User: The target is the SSB domain of single-stranded DNA-binding protein from Xylella fastidiosa.

Target sequence: INKVILVGNLGNDPDIKYTQGGMTITTISLATTSVRKDKDGNTQERTEWHRVKFFGKLGEIAGEYLRKGSQCYIEGSIRYDKFTGQDGQERYVTEIVADEMQMLG

Starting minibinder: GLNVYLIPKEGGDDSPRTIMNALEEVRDAAKEVLGDDFKDRHVEMYFRADSKYFVANVRGVSAERARQIAARVREIRSDDLASFNLRFEVVQ

Predicted starting complex, target first:
């Protein structure tokens, strides 16, 4: 089973790109914040940033209607990939490929 | 509550704009029925990668209000909603 479930807020407007065949690829940075108490009872917050990709029709909808600060629910799968940067160095990324999205609030 | 499923018709317009306009018309129907009780968070919009259907989920309403909203949606005549077969589910 490869399932990821996130509820969070976009850090930036979506980045919209297209494949050679014209399929939409929309990428967002989604923030999730957890809260827990430390051993002294003090509140600690931790924010994690997730790279989420949407393809095709879902990508078109996400790209046109999500914005910085938008809250959404995401279900998808985690994927590990690499690419070569402008400087020629290999970079490794972890991404969530969305299967479902719900616009919240 | 109420789920309104928008199921694309063969040959129907399922562009992002048509989908969003149709979902907004459902939201507008909920707003009309609920009046001053309406809050934007009553309606949540749900999208799947397979794009087989889209959902307006009207939450936080009684079954009676859900039936009234469904009845109102059935009265709407628009090109956007006409692109879809509509299915209604009243949920507890």
């Amino acid at each position: 089973i490869n399932k990821v479930i996130l509820v969070g807020n976009l850090g930036n407007d979506p980045d919209i790109k297209y494949t050679q065949g014209g399929m939409t690829i929309t990428t967002i940075s989604l923030a999730t914040t957890s809260v827990r108490k430390d051993k002294d009872g003090n509140t600690q917050e931790r924010t994690e940033w997730h790279r989420v990709k949407f393809f095709g029709k879902l990508g078109e909808i996400a790209g046109e209607y999500l914005r910085k600060g938008s809250q959404c629910y995401i279900e998808g799968s985690i994927r590990y990939d690499k690419f070569t940067g402008q400087d020629g160095q290999e970079r490794y990324v972890t991404e969530i490929v969305a299967d479902e999205m719900q616009m919240l609030g | 509550g109420l789920n309104v499923y928008l199921i694309p018709k063969e040959g129907g317009d399922d562009s992002p704009r048509t989908i969003m306009n149709a979902l907004e018309e459902v939201r507008d129907a909920a707003k009309e029925v609920l009046g001053d009780d309406f809050k934007d968070r009553h309606v949540e919009m749900y999208f799947r990668a397979d794009s087989k259907y889209f959902v307006a989920n009207v939450r936080g309403v009684s079954a009676e209000r859900a039936r009234q909203i469904a009845a109102r949606v059935r009265e709407i005549r628009s090109d956007d909603l006409a692109s879809f077969n509509l299915r209604f589910e009243v949920v507890q």

Expert: All structures and binding outcomes here are computed predictions, not measurements.

User: For binding to the target, is the mutant with phenylalanine in place of Ile19 and histidine in place of Phe47 an upgrade or a downgrade?

Expert: A large predicted downgrade. In the starting binder, Phe47 on the second strand rests against the target's Ile61, Met101 and Met103, while Ile19 on the first helix only grazes the target. The mutant has no reliable pose. Polar histidine may suit that hydrophobic patch poorly, but neither mutation is tested alone.

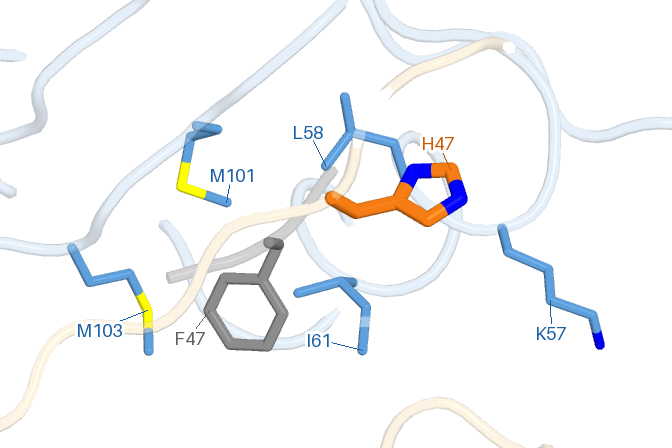
Histidine (orange) in place of the binder's Phe47 (gray), with target residues including Ile61, Met101 and Met103 in blue. Dashes in these pictures mark polar contacts in a single prediction; only those that persist from model to model count as bonds in the text.

User: Does valine in place of Phe47, with leucine in place of Arg48, reduce binding?

Expert: Yes, predicted binding falls sharply. The binder's Arg48 normally forms a salt bridge with the target's Glu100. Leucine has no charge, and valine offers less hydrophobic surface than phenylalanine. Either could matter, though the mutant's placement is too uncertain to tell.

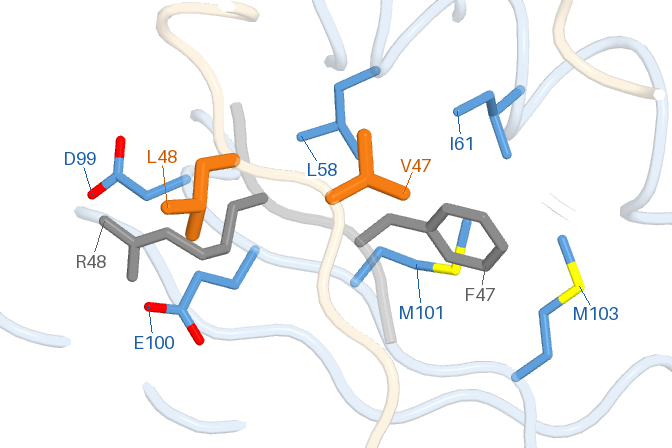
Valine and leucine in place of Phe47 and Arg48, near the target's Ile61, Glu100, Met101 and Met103.

User: Does aspartate in place of Ser51 cost us anything in binding?

Expert: Yes, much of the predicted binding is lost. Ser51, in a binder loop, lies against the target's Lys57. Aspartate might seem a natural partner for lysine, yet no convincing complex emerges. Perhaps this spot needs a small, neutral side chain.

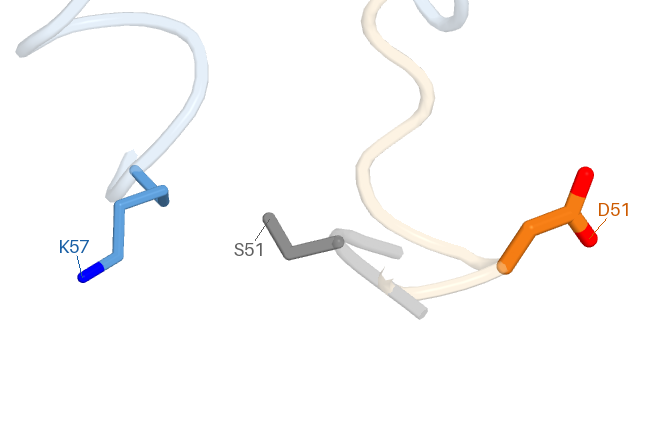
Aspartate in place of Ser51, overlaid on the earlier design's pose beside the target's Lys57.

User: Is threonine in place of Tyr46 an upgrade or a downgrade?

Expert: A large predicted upgrade, and it becomes the running best. On the binder's second strand, both side chains touch the target's Glu100 and Gln102, but the hydrogen bond moves from Glu100 to Gln102. Threonine also favors strand geometry, so it may steady the backbone pairing between binder and target.

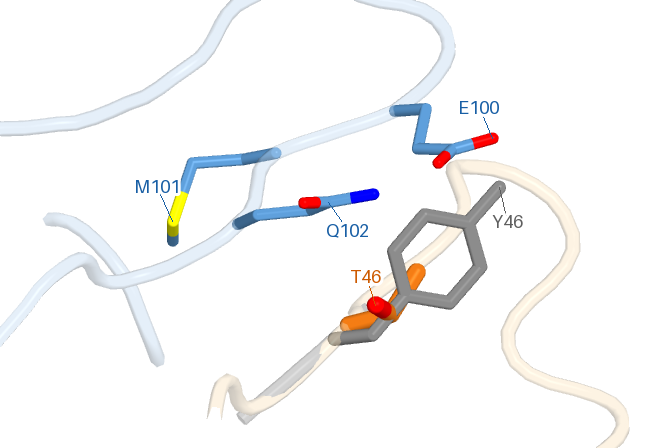
Threonine in place of Tyr46, with the target's Glu100, Met101 and Gln102.

User: Does methionine in place of Asp14 reduce binding?

Expert: No, predicted binding holds, and the running best keeps Asp14. This binder loop position loses its salt bridge to the target's Lys57 but retains a backbone hydrogen bond to it, suggesting the charge is dispensable.

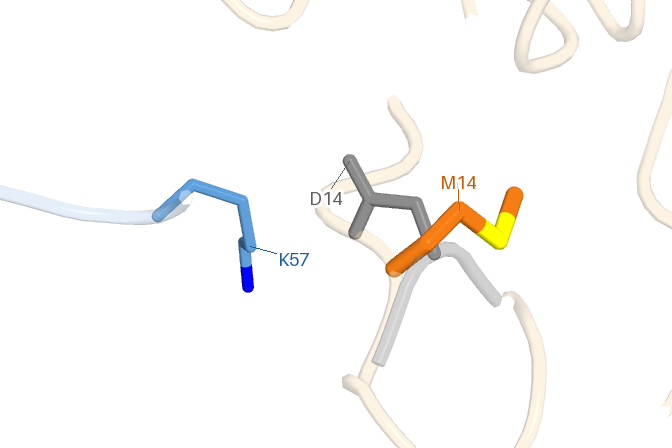
Methionine in place of Asp14, beside the target's Lys57.

User: Does arginine in place of Glu44 cost us any binding?

Expert: No, it gains predicted binding and joins Thr46 in the running best. Like glutamate, this second-strand arginine leans on the target's Leu104, but it also hydrogen-bonds to the target's Gln102. Its long reach and donor groups plausibly explain the gain.

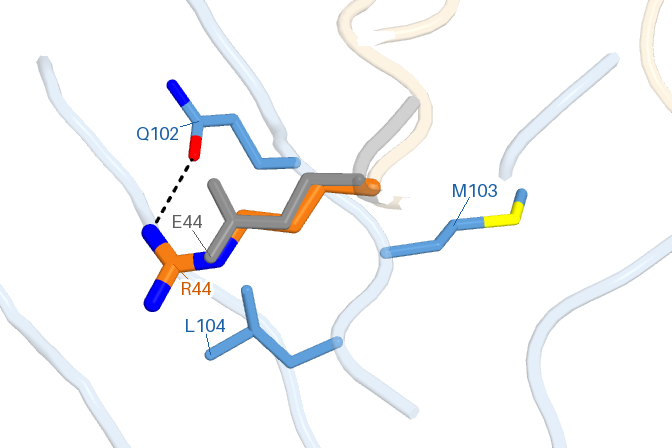
Arginine in place of Glu44, with the target's Gln102, Met103 and Leu104.

User: Is valine in place of Phe47, with lysine in place of Arg48, an upgrade or a downgrade?

Expert: A steep predicted downgrade. Valine keeps the backbone bond to the target's Met101 and touches its Leu58 and Ile61, but loses the ring's packing against Met101 and Met103. Lysine meets the target's Glu100 without arginine's salt bridge. The binder's Ser51 also leaves the target's Lys57, and new contacts from the binder's Ile19 and Thr46 apparently cannot compensate.

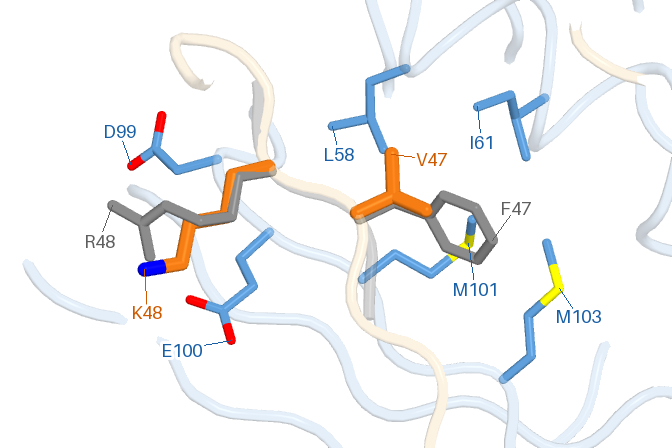
Valine and lysine in place of Phe47 and Arg48, near the target's Leu58, Ile61, Glu100 and Met101.

User: Does asparagine in place of Ala49, with glutamate in place of Ser51, reduce binding?

Expert: Yes, modelled binding drops greatly. In this binder loop, asparagine preserves alanine's packing and backbone bond with the target's Asp99 and adds contact with its Leu58. Glutamate gives up serine's contact with the target's Lys57. That echoes the aspartate result, though the larger residue at 49 may share the blame.

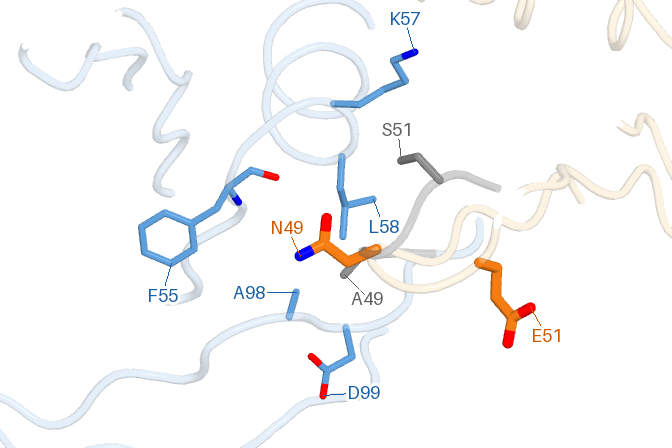
Asparagine and glutamate in place of Ala49 and Ser51, near the target's Lys57, Leu58 and Asp99.

User: Does isoleucine in place of Phe47 cost us anything?

Expert: Yes, a great deal of predicted binding. Like valine, isoleucine touches the target's Leu58 and Ile61 and keeps the backbone bond, but no longer packs against its Met101 and Met103. The binder's Ser51 again loses its contact, while its Met20 and Thr46 gain some. As a lone mutation, this suggests that hydrophobicity is insufficient without the ring's reach and shape.

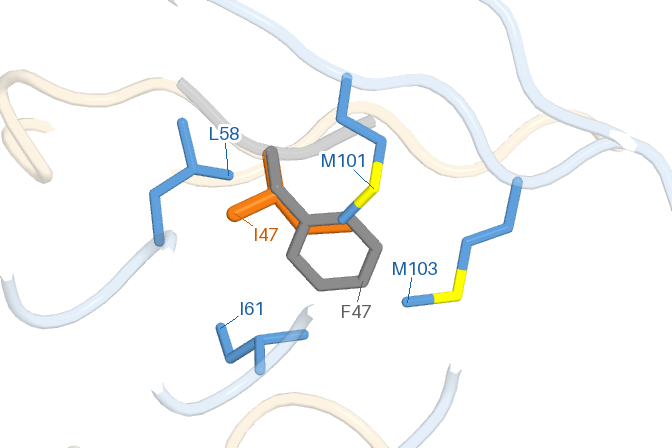
Isoleucine in place of Phe47, with the target's Leu58, Ile61, Met101 and Met103.

User: Is glutamine in place of Ile19, with tryptophan in place of Arg48, an upgrade or a downgrade?

Expert: A major predicted downgrade, with no dependable pose. The binder's Ile19 only brushes the target's Lys57 and Ile61, but a polar replacement might unsettle its helix's packing. Bulky tryptophan cannot reproduce the salt bridge to the target's Glu100. Their effects cannot be separated.

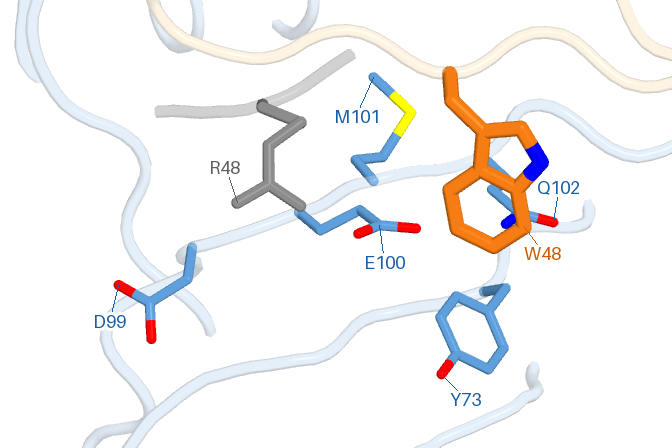
Tryptophan in place of Arg48, overlaid on the earlier design's pose near the target's Tyr73, Asp99 and Glu100.

User: Does phenylalanine in place of Met20, with tyrosine in place of Ala49, reduce binding?

Expert: Yes, it is predicted to fall severely. In the running best, Met20 on the first helix nestles against the target's Tyr65 and Met103, and Ala49 against the target's Asp99. Rigid rings could crowd either site, but there is no trustworthy pose to confirm that.

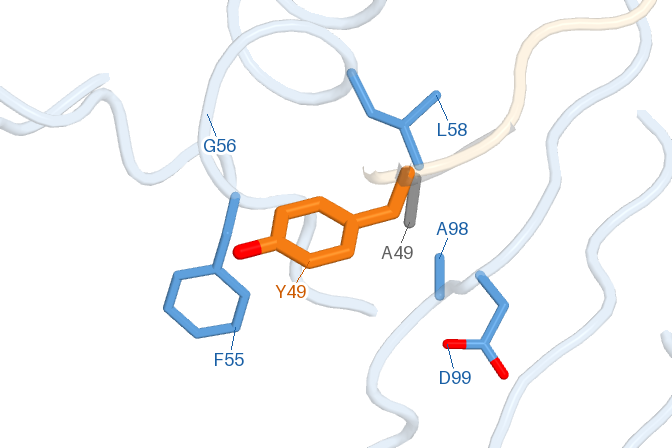
Tyrosine in place of Ala49, near the target's Phe55, Leu58 and Asp99.

User: Does arginine in place of Ala49 cost us any binding?

Expert: Yes, predicted binding is weaker. Arginine keeps alanine's contacts with the target's Asp99 and even adds a salt bridge to it, but the binder's Ser51 parts from the target's Lys57. A larger side chain may shift the loop, outweighing the new charge pair.

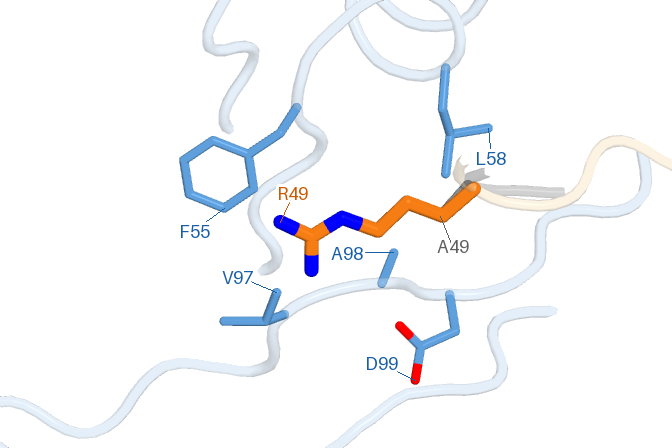
Arginine in place of Ala49, near the target's Phe55, Leu58 and Asp99.

User: Is tyrosine in place of Arg17 an upgrade or a downgrade?

Expert: Neither; the prediction is a sideways move, so Arg17 stays. From the binder's first helix, either residue merely skims the target's Tyr65, probably leaving little to gain or lose.

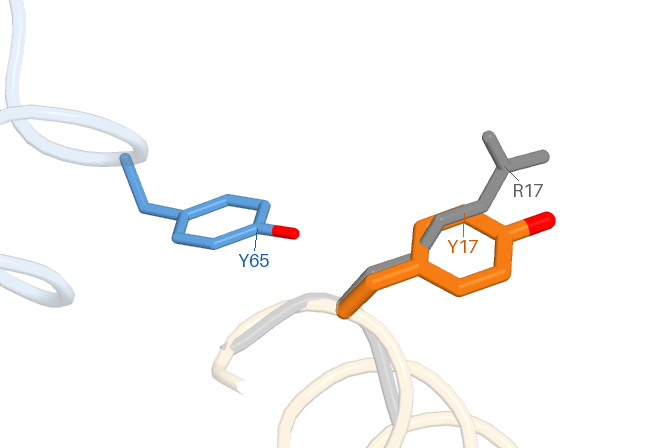
Tyrosine in place of Arg17, beside the target's Tyr65.

User: Does serine in place of Arg48, with phenylalanine in place of Arg59, reduce binding?

Expert: Yes, expected binding is far lower. Short serine hardly reaches the target and loses the salt bridge to its Glu100, although the binder's Thr46 picks up a hydrogen bond to the target's Gln102. Binder loop position 59 makes no lasting contact either way. That points toward losing Arg48 as the cause, without excluding an effect of Phe59 on the fold.

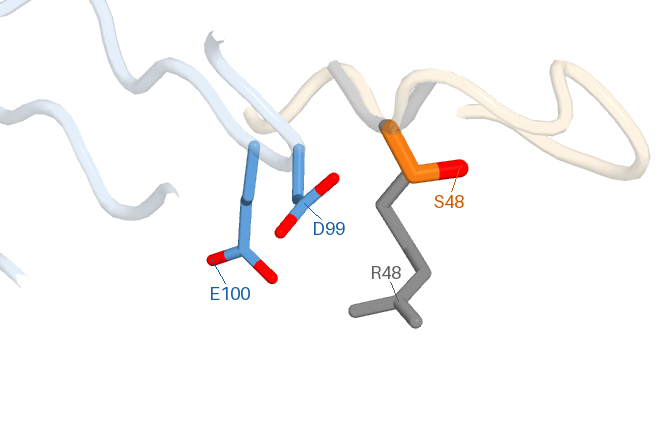
Serine in place of Arg48, with the target's Asp99 and Glu100.

User: Does glutamine in place of Met20, with methionine in place of Arg48, cost us anything?

Expert: Yes, the predicted loss is heavy, and the binder has no well-defined placement. Glutamine puts a polar group where methionine meets the target's Tyr65 and Met103, while the other mutation removes the charge facing its Glu100. Either or both could be responsible.

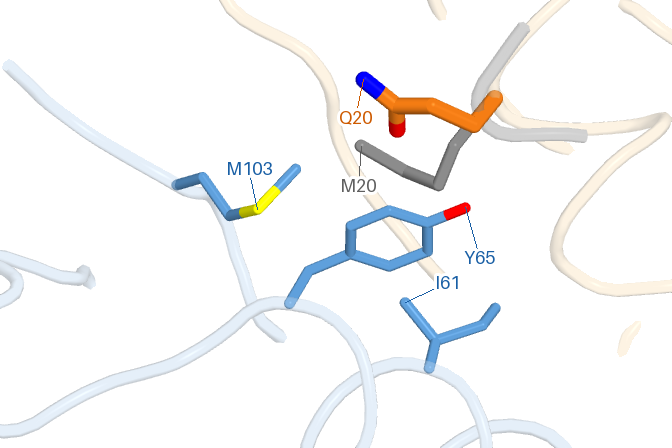
Glutamine in place of Met20, with the target's Ile61, Tyr65 and Met103.

User: Is proline in place of Asp14, with phenylalanine in place of Val43, an upgrade or a downgrade?

Expert: A predicted upgrade, and both enter the running best. Proline keeps the backbone bond to the target's Lys57 and may stiffen the loop, while the binder's Asp13 takes over the salt bridge. On the second strand, phenylalanine lightly touches the target's Met103 and Gly105, where valine has no persistent contact. Neither mutation can be credited alone.

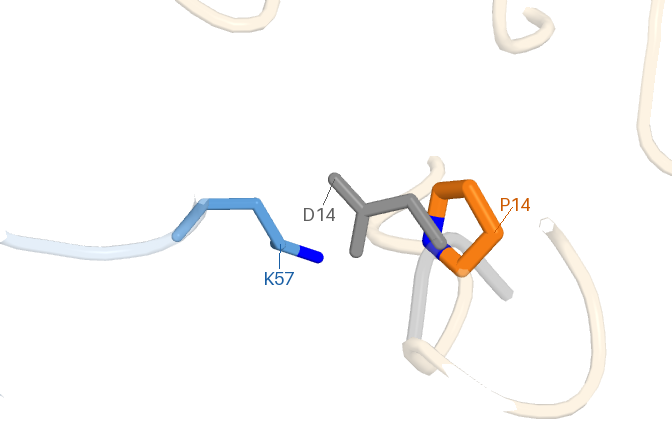
Proline in place of Asp14, beside the target's Lys57.

User: Which design is best overall?

Expert: The one carrying Pro14, Phe43, Arg44 and Thr46. It has a confidently modelled interface and is predicted to bind far better than the start.

Its sequence: GLNVYLIPKEGGDPSPRTIMNALEEVRDAAKEVLGDDFKDRHFRMTFRADSKYFVANVRGVSAERARQIAARVREIRSDDLASFNLRFEVVQ

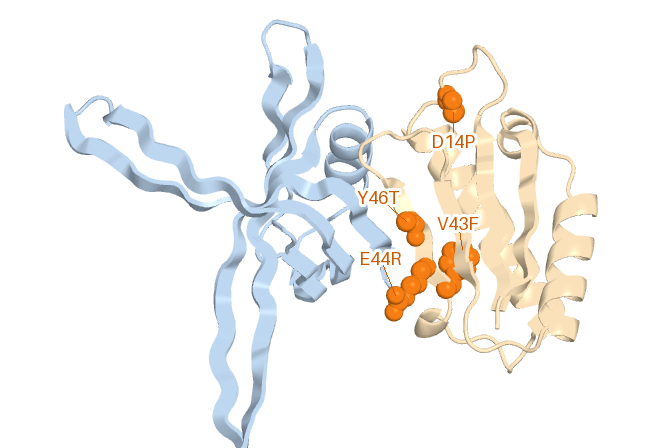
The final complex, with the target pale blue, the binder pale orange and side chains that differ from the start as orange spheres.

User: What does this target want from a binder?

Expert: The predictions favor backbone pairing, with the binder's Met45, Phe47 and Ala49 bonded to the target's Met103, Met101 and Asp99. Along that binder stretch, they favor phenylalanine at 47 for the hydrophobic patch, threonine at 46 and arginine at 44 facing the target's Gln102, and small, neutral residues at 49 and 51. Alongside, the binder's Pro16 and Met20 supply nonpolar packing against the target's helix, and its loop at 13 and 14 engages the target's Lys57 through an acidic side chain and the backbone.

They disfavor smaller aliphatic residues at binder position 47, bulk at 49 and acids at 51, even where a new charge pair looks tempting. Keeping the binder's Arg48 seems prudent, since every mutant replacing it fares far worse, though it is never changed alone and its salt bridge is not among the final design's predicted contacts.